# Nanobody against a DUF2383 domain-containing protein: variant notes

The target is a bacterial DUF2383 domain-containing protein; the sequence used here may be only one domain of it. The binder is a nanobody, a single antibody domain of 122 residues. Every structure and every effect on binding described on this page is computed, not measured, and whether any of these designs really binds is unknown.

Target sequence: MFRKLLSILRADIGKDGPVNAKNPLEIVKASYRDLCRLAEQIEDHAQKAPYPHVAQRLKLIAAEKRSIAGLLKDKMLSLGAHPEESKFDIKGGKNHWERIAKDIDDQRALENQFQEYAVLLAEQAPEISDLLERIVADQAHHRESLLDLLARADPQANLS

Starting design: QVQLAESGGGLVQAGGSLRLSCAASGRSLSNGGGGWFRQAPGKERDFVAGIVFSLGRTYYADSVKGRFTITRDNYKNTLYLQMDSLKPEDTAVYYCKGFAYDDSRGAWIAVWGQGTLVTVSS

A model of the two together, with the target as the first chain:
């Protein structure tokens, strides 16, 4: 296990690009960063939300995502790595509608990416593959909550 | 492209009922949803009722819950708003909204109908 993981890490050092295979540690790091980025984005959108109860719903989603990201943080620590402080490039919108729409798009993209990573790692790192599948399952209701919010939003409202 | 055509507005006495219709033409909204909003004079446009097609779920503003019902005709691509126990404070222009993910634009889009006036007299 440990020697196999080190061999994978060496093979991937210095590689970049979307088609290059990532080693399991780099996938955990990327997945952690992406969850934290989306949590920060949704928290920012909560601060701009049109009503206190909408803001609270978005803050809860962001907090749950940070808690879920904690599973990936724990995996990094077990592999001898540490989370890096990052400034995230978060998406905004001119109003509440646009911000929620982008959150839905990012949620779907994150779910798809984690499923692709889980398939990629199924043989070489099955523990990490299973973790990613669990994470997708743990956050599935976030997309439903965001769709509810999109249905209630006025796409032409400038202040919301 | 999607176009929405509303009908069914008019004058009704308090306690009465109306049914609004919103016919969609053009591309499907099956990957999105629809809803109703209203705008009273001097007020902002407020959410009334909505439906997300993929979830099969409906949503209502607290002020209309139990009195209004949103439904979809699966065959005619039409949304309905059944409005019962109408009150003078329900007087507004009612707008139909459709929303969907537009693959060609890579974005969520929304479209509005022209609005239909509902007047509830006491």
């Amino acid at each position: 296990m440990f020697r196999k993981l080190l061999s994978i890490l060496r093979a991937d050092i210095g590689k970049d690009g979307p088609v290059n295979a990532k080693n399991p540690l780099e996938i955990v790091k990327a997945s952690y960063r992406d969850l934290c980025r989306l949590a920060e984005q949704i928290e920012d959108h909560a601060q701009k939300a049109p009503y206190p109860h909408v803001a609270q719903r978005l803050k809860l989603i962001a907090a749950e995502k940070r808690s879920i990201a904690g599973l990936l943080k724990d995996k990094m620590l077990s592999l001898g790595a540490h989370p890096e402080e990052s400034k995230f490039d978060i998406k905004g919108g001119k109003n509440h509608w646009e911000r929620i729409a982008k959150d839905i798009d990012d949620q779907r993209a994150l779910e798809n990416q984690f499923q692709e990573y889980a398939v990629l790692l199924a043989e070489q790192a099955p523990e990490i593959s299973d973790l990613l599948e669990r994470i997708v399952a743990d956050q599935a209701h976030h997309r439903e909550s965001l769709l509810d919010l999109l249905a209630r939003a006025d796409p032409q409202a400038n202040l919301s | 492209q999607v176009q929405l055509a509303e009908s069914g507005g008019g004058l009704v006495q308090a306690g009465g009922s109306l049914r609004l219709s919103c016919a969609a033409s053009g591309r499907s909204l099956s990957n999105g949803g629809g809803g109703w909003f209203r705008q009273a004079p001097g007020k902002e446009r407020d959410f009334v009722a909505g439906i997300v097609f993929s979830l099969g779920r409906t949503y209502y503003a607290d002020s209309v819950k139990g009195r209004f019902t949103i439904t979809r005709d699966n065959y005619k691509n039409t949304l309905y708003l059944q409005m019962d126990s109408l009150k003078p404070e329900d007087t507004a222009v009612y707008y139909c909204k459709g929303f969907a993910y537009d693959d060609s634009r890579g974005a969520w889009i929304a479209v509005w109908g022209q609005g239909t006036l509902v007047t509830v007299s006491s």

Residues are numbered sequentially along each chain, not by an antibody scheme. In the predicted complex, the starting design sits on helical target residues running from Trp97 to Arg108 and from Glu144 to Arg152, and on the loop that follows, Ala153 to Gln156. The third binding loop (CDR3) supplies much of the contact. Its Trp108 lies against target Ala101, Ile104, Arg108, Leu147 and Leu150 and hydrogen-bonds to Asp105, while its Phe99 covers Trp97, Leu150 and Ala151. The side chain of binder Lys97 hydrogen-bonds to the target backbone at Leu150, Ala151 and Ala153. In CDR2, Val52 and Leu55 meet Leu147, Arg57 forms a salt bridge with Glu144, and Tyr59 rests on Asp148. The framework also takes part: Phe37 and Phe47 touch Arg152, Arg45 pairs with Asp154, and Trp112 covers Asp154, Pro155 and Gln156.

## Variants

Each variant is compared with the best design so far, which at first is the starting design.

**Variant 1.** The F99V + Y101L + I109V variant shows much poorer predicted binding, so the best design so far stays as it is. All three replacements are in CDR3. Phe99 covers target Trp97, Leu150 and Ala151, whereas Tyr101 only grazes Asp105 and Ile109 only grazes Trp97. The model gives no reliable placement for the variant, so its new contacts cannot be read. Losing the aromatic ring at 99 may contribute, since valine offers less surface to Trp97, but the three replacements are not separated here.

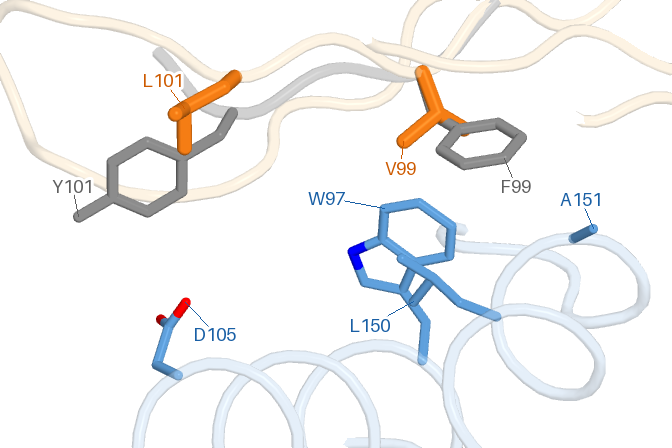
F99V and Y101L laid onto the earlier design's pose, with the old side chains in gray, the new ones in orange and target residues Trp97, Asp105, Leu150 and Ala151 in blue. Dashes in these pictures mark polar contacts in a single prediction; the discussion ignores those that don't recur across predictions.

**Variant 2.** Predicted affinity of the binder for the target following V52A, with the best design so far as reference, decreases greatly, and valine is kept. Val52 is in CDR2 and packs against target Leu147. Alanine is also nonpolar but smaller, so a likely reason is that it fills less of the space beside that leucine. The variant has no dependable predicted pose to confirm this.

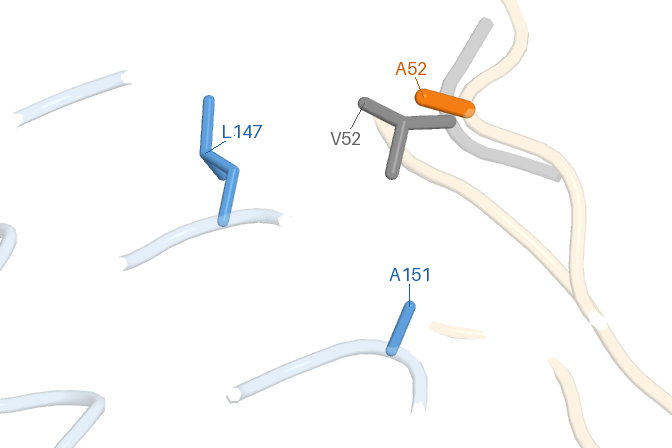
V52A laid onto the earlier design's pose, beside target residues Leu147 and Ala151.

**Variant 3.** Consider K97Y, which tends to leave predicted binding about where it was; the replacement is not carried forward. Lys97, in CDR3, lies on target Trp97 and Pro155 and hydrogen-bonds to the backbone of Leu150, Ala151 and Ala153. Tyr97 gives all of this up and only brushes Ala151. Elsewhere, binder Phe37 loses Arg152 and Phe99 loses Trp97, while Tyr59 gains Ala151 and Arg152. Those gains may offset part of the loss, though the contacts alone do not show why the balance comes out so even.

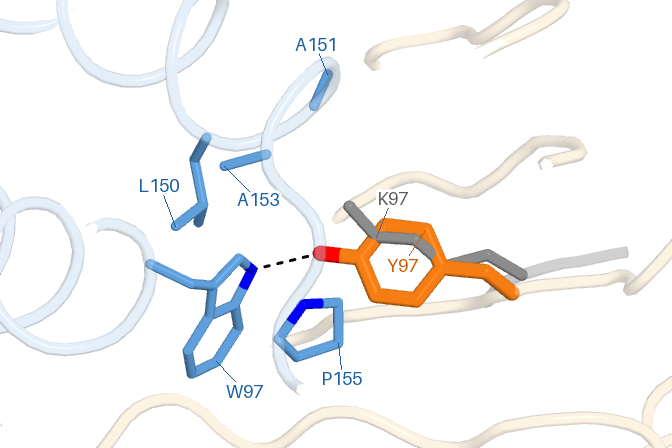
K97Y with target residues Trp97, Leu150, Ala151, Ala153 and Pro155.

**Variant 4.** For the G34A variant, the predicted strength of binding grows, and the design carrying Ala34 becomes the best so far. Position 34 is in CDR1 and has no steady target contact with either residue. The one recorded change is at a distance, where framework Phe47 now also touches target Ala151. Alanine makes a backbone less flexible than glycine does, so the effect may come through the binder's own shape, but the contacts do not settle it.

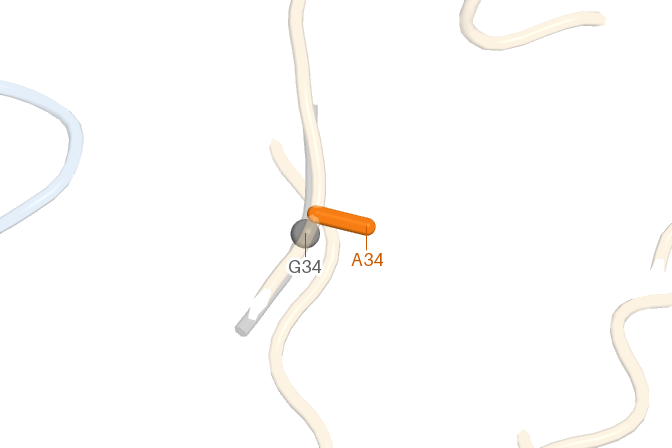
G34A in CDR1, where no target residue is close enough to be drawn.

**Variant 5.** Change: R57K + F99H + Y101F. Predicted verdict: strongly destabilizing for binding, so none of the three is kept. Arg57, in CDR2, forms a salt bridge with target Glu144. In CDR3, Phe99 covers Trp97, Leu150 and Ala151, and Tyr101 lightly touches Asp105 and Arg108. Lysine keeps the positive charge at 57, and phenylalanine keeps the ring at 101. Histidine is more polar than phenylalanine and may suit the largely nonpolar surroundings of position 99 less well. With no trustworthy pose and three replacements together, the blame cannot be assigned.

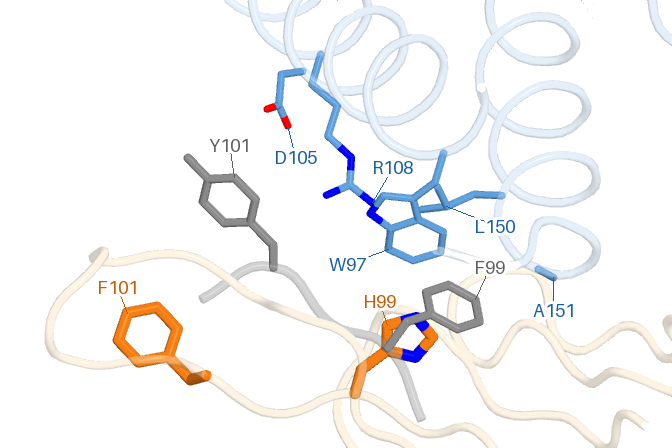
F99H and Y101F laid onto the earlier design's pose, with target residues Trp97, Asp105, Arg108, Leu150 and Ala151.

**Variant 6.** Predicted binding of the target by this binder after F99P deteriorates sharply, and Phe99 stays. This time the CDR3 position is changed alone. Phenylalanine lies on target Trp97, Leu150 and Ala151; proline has no aromatic ring to place there and also restricts the backbone of the loop. Either property could explain the drop. The new contacts remain unknown because the model does not settle on a pose.

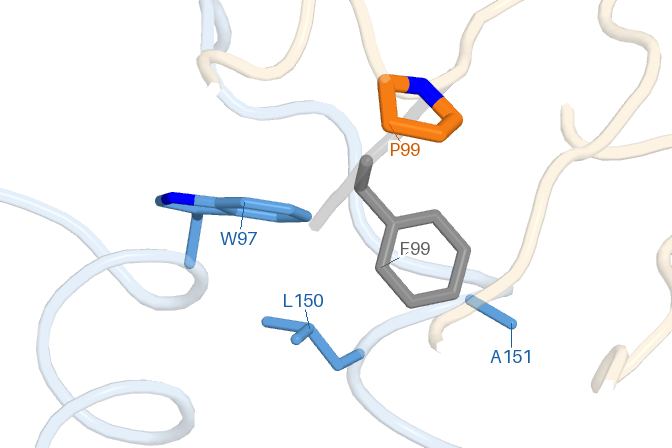
F99P laid onto the earlier design's pose, near target residues Trp97, Leu150 and Ala151.

**Variant 7.** The F99K variant shows far poorer predicted binding and is set aside. It changes the same CDR3 side chain, which covers target Trp97, Leu150 and Ala151. Lysine is long enough to reach across a surface but ends in a positive charge, which probably fits poorly against leucine and alanine. Again, the predicted complex is too uncertain for its contacts to be described.

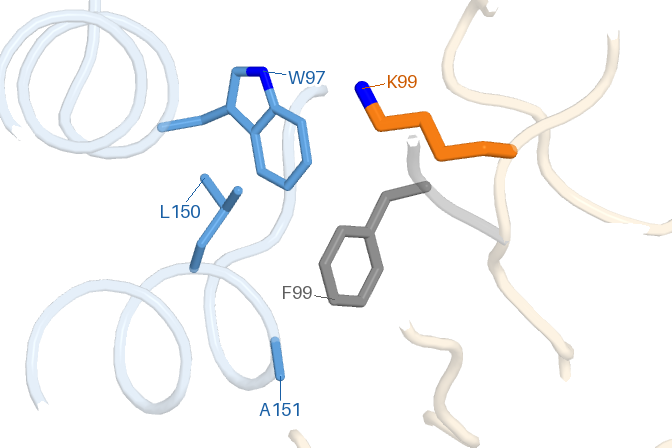
F99K laid onto the earlier design's pose, near target residues Trp97, Leu150 and Ala151.

**Variant 8.** Predicted affinity following V52T, measured against the best design so far, decreases by a large margin, so Val52 remains. Threonine is close to valine in size, and in the model it still packs on target Leu147. Its neighbor in CDR2, Leu55, however, loses its own contact with Leu147. The likely difference is polarity: threonine brings a hydroxyl group to a spot facing a nonpolar leucine.

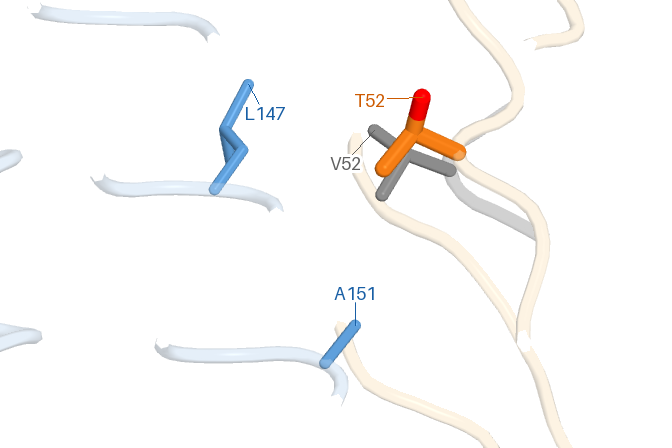
V52T with target residues Leu147 and Ala151.

**Variant 9.** Consider I109F, which tends to leave predicted binding alone; the best design so far keeps Ile109. This CDR3 residue sits at the margin of the interface, where isoleucine makes only slight contact with target Trp97. Phenylalanine is larger and aromatic, yet its contact is just as slight. That probably explains why the added ring changes so little.

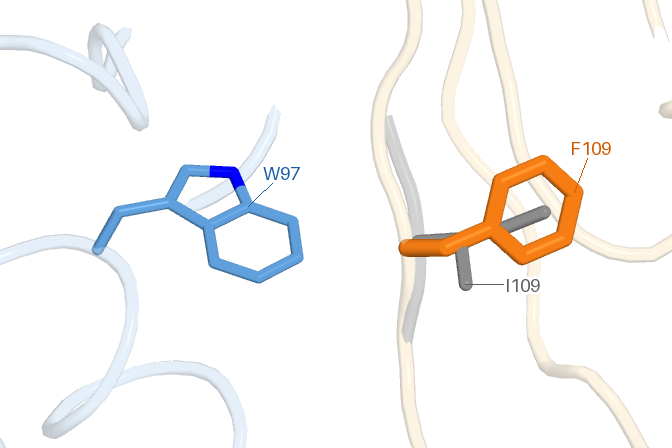
I109F beside target residue Trp97.

**Variant 10.** For the A34G + I109Y + A110N variant, the predicted strength of binding shrinks severely, and all three replacements are dropped. The first returns CDR1 position 34 to glycine, again without a steady target contact. In CDR3, Tyr109 touches target Trp97 as lightly as Ile109 does. Asn110 keeps the packing of Ala110 on Trp97 and Pro155 and adds a hydrogen bond to Trp97. The recorded contacts are therefore no poorer and do not explain the fall. Undoing G34A may account for part of it, but the shares cannot be separated.

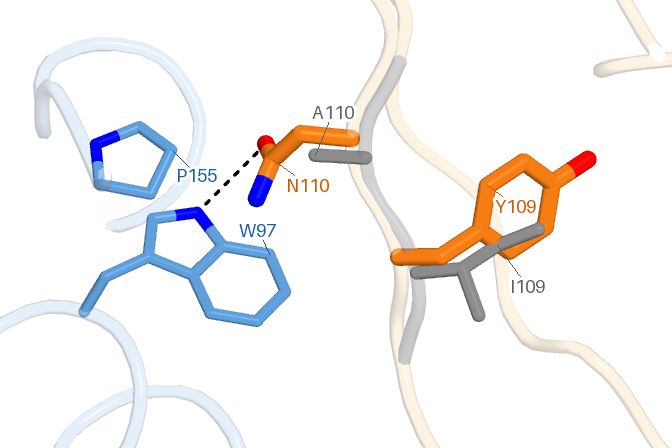
I109Y and A110N with target residues Trp97 and Pro155.

**Variant 11.** Change: W108P. Predicted verdict: roughly neutral for binding, and the tryptophan stays in the best design so far. Trp108 is the CDR3 residue with the broadest contact. Proline keeps target Ala101, Ile104 and Leu150 but gives up Arg108, Leu147 and the hydrogen bond to Asp105. Binder Phe47 also loses Ala151, and Leu55 loses Leu147. In partial exchange, Lys97 forms a salt bridge with Asp154, though it drops its bond to the backbone of Leu150, and Tyr59 reaches Arg152. The new salt bridge may help compensate for the smaller side chain.

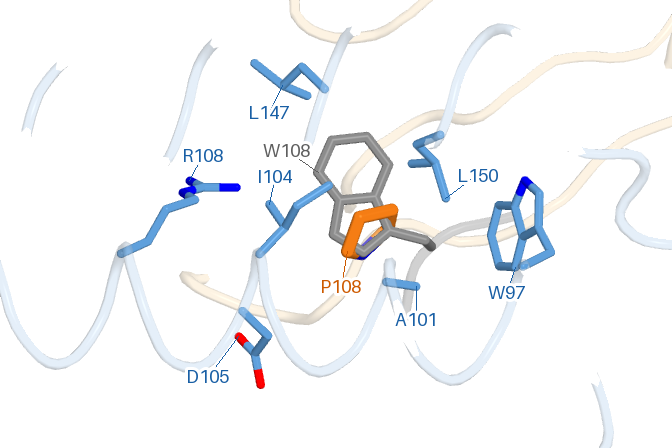
W108P with target residues Trp97, Ala101, Ile104, Asp105, Arg108, Leu147 and Leu150.

**Variant 12.** Predicted binding of the target by this binder after N31R deteriorates, and Asn31 is retained. Asn31, in CDR1, has no steady contact with the target. Arginine brings a positive charge close to target Arg108, which is also positive. Repulsion between the two is the likely reason for the loss.

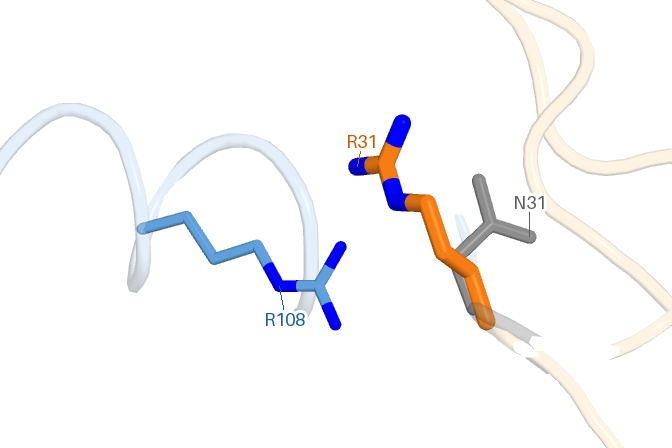
N31R near target residue Arg108.

**Variant 13.** The Y59L variant shows better predicted binding, and Leu59 joins Ala34 in the best design so far. Tyr59, in CDR2, rests on target Asp148; leucine keeps that contact and adds Arg152. Nearby, Arg57 gains a salt bridge with Asp148, and the backbone of binder Tyr60 gains a hydrogen bond to Arg152. Leucine is smaller than tyrosine and has no hydroxyl group, which may leave the neighboring residues more freedom to make these contacts.

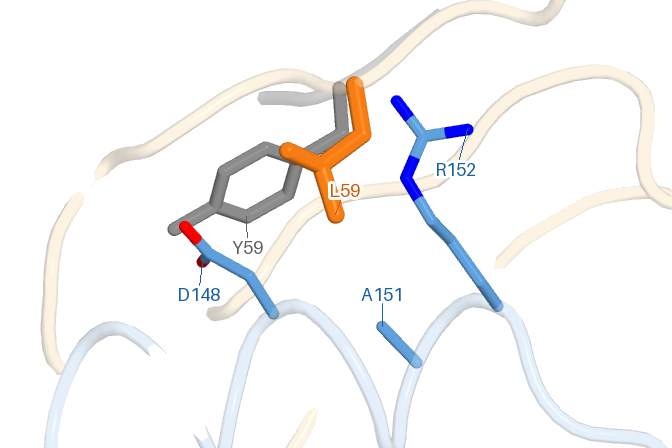
Y59L with target residues Asp148, Ala151 and Arg152.

**Variant 14.** Predicted affinity following F99Y, with the best design so far as reference, is maintained, so phenylalanine stays by default. Tyrosine covers the same three target residues as Phe99: Trp97, Leu150 and Ala151. Binder Lys97 also gains Pro155, and Trp112 gains a hydrogen bond to Gln156. Keeping the aromatic ring probably matters most here, with the extra hydroxyl group tolerated.

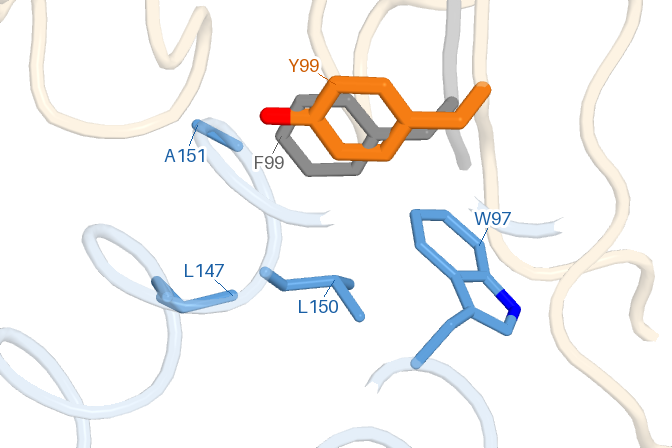
F99Y with target residues Trp97, Leu147, Leu150 and Ala151.

**Variant 15.** Consider V52I + K97I + A110F, which tends to improve predicted binding; all three replacements enter the best design so far. In CDR2, Ile52 keeps target Leu147 and adds Asp148 and Ala151. In CDR3, Ile97 gives up Lys97's contact with Trp97 and its backbone hydrogen bonds, and packs on Pro155 instead. Phe110 keeps Ala110's contacts with Trp97 and Pro155 and adds Gln156. Tyr101 now packs on Asp105, and Trp112 hydrogen-bonds to Gln156. There are costs too: Leu55 loses Leu147, and Arg57 loses Asp148. Added nonpolar surface is a plausible source of the gain, but no single replacement can claim it.

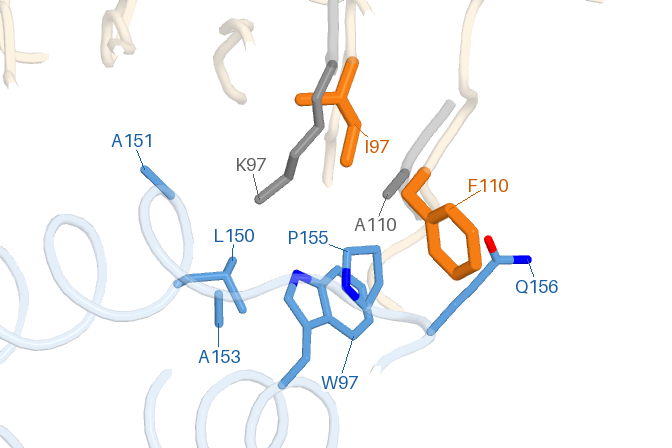
K97I and A110F with target residues Trp97, Leu150, Ala151, Ala153, Pro155 and Gln156.

**Variant 16.** For the G106K variant, the predicted strength of binding persists at about the same level, and Gly106 is kept. This CDR3 residue only skims target Asp105, and so does the lysine. Opposite charges could attract here, but the model shows no salt bridge, which fits the lack of any clear change.

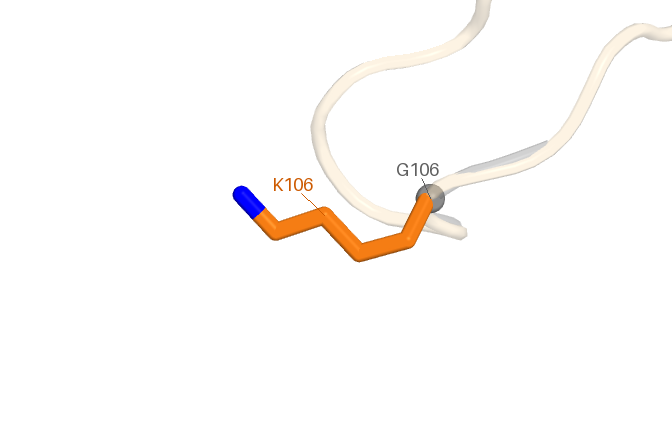
G106K in CDR3, where no target residue is close enough to be drawn.

**Variant 17.** Change: I52K + L59R + I109T. Predicted verdict: strongly destabilizing for binding, and all three are rejected. In CDR2, Ile52 packs on target Leu147, Asp148 and Ala151, and Leu59 on Asp148; Ile109, in CDR3, barely meets Trp97. Lysine puts a charge beside Leu147 and Ala151, which is a likely problem even with Asp148 nearby. The pose is unreliable, however, and the separate effects remain unknown.

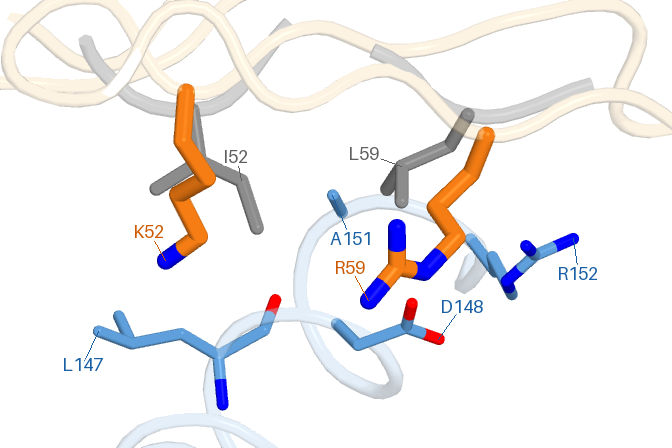
I52K and L59R laid onto the earlier design's pose, with target residues Leu147, Asp148, Ala151 and Arg152.

**Variant 18.** Predicted binding of the target by this binder after W108Y remains comparable, and Trp108 stays. Tyrosine keeps the CDR3 packing on target Trp97, Ala101, Ile104 and Leu150. It loses Leu147, and it hydrogen-bonds to Arg108 where tryptophan bonds to Asp105. The shared aromatic character and the exchange of one hydrogen bond for another may explain the even result.

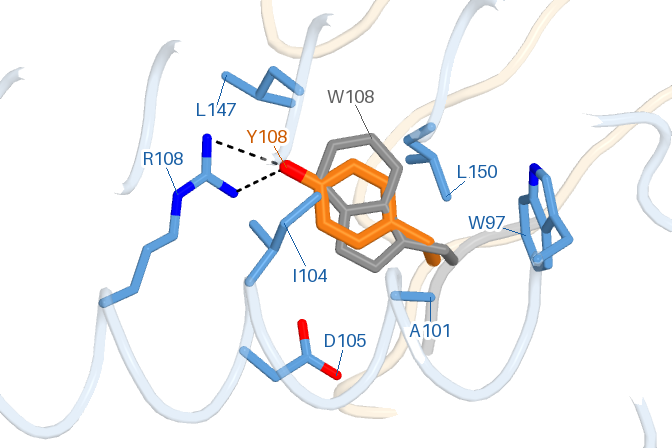
W108Y with target residues Trp97, Ala101, Ile104, Asp105, Arg108, Leu147 and Leu150.

## Final design

The overall best is the design from variant 15, which carries G34A + V52I + Y59L + K97I + A110F relative to the start. It is predicted to bind far better than the starting design, and its modelled interface is confident.

Final design: QVQLAESGGGLVQAGGSLRLSCAASGRSLSNGGAGWFRQAPGKERDFVAGIIFSLGRTLYADSVKGRFTITRDNYKNTLYLQMDSLKPEDTAVYYCIGFAYDDSRGAWIFVWGQGTLVTVSS

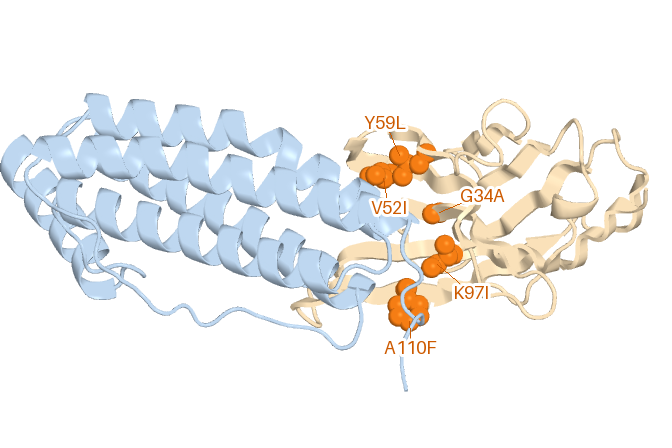
The whole final complex, with the target in pale blue, the binder in pale orange and the side chains that differ from the start as orange spheres.

## What this target wants from a binder

The predictions favor a largely nonpolar CDR3 and CDR2 surface set against target Trp97, Leu147, Leu150, Ala151 and Pro155, with charged residues at its edges.

Position 99 is the clearest case. It favors phenylalanine or tyrosine over Trp97, Leu150 and Ala151. Proline and lysine each fail there alone, and valine and histidine appear only in combinations that fail. Position 52 favors a nonpolar side chain with enough bulk to fill the space by Leu147. Alanine and threonine each cost a great deal, isoleucine belongs to a combination that improves, and lysine to one that fails. At position 59, leucine is preferred to tyrosine, while arginine is tested only within a failing combination.

Isoleucine at 97 and phenylalanine at 110 arrive together with V52I, so their separate value is unproven. Lys97 is not essential, since tyrosine does about as well in its place. Position 108 is broadly placed yet tolerant: tryptophan, tyrosine and proline come out about equal. Positions 106 and 109 touch the target only lightly, and the single replacements there, G106K and I109F, change little.

Charge needs the right partner. Arg45 pairs with Asp154 and Arg57 with Glu144, so keeping both is reasonable, although neither is tested alone. A new positive charge near Arg108, as in N31R, is best avoided. Finally, G34A is a reminder that a residue with no steady target contact can still matter, even when the contacts do not say why.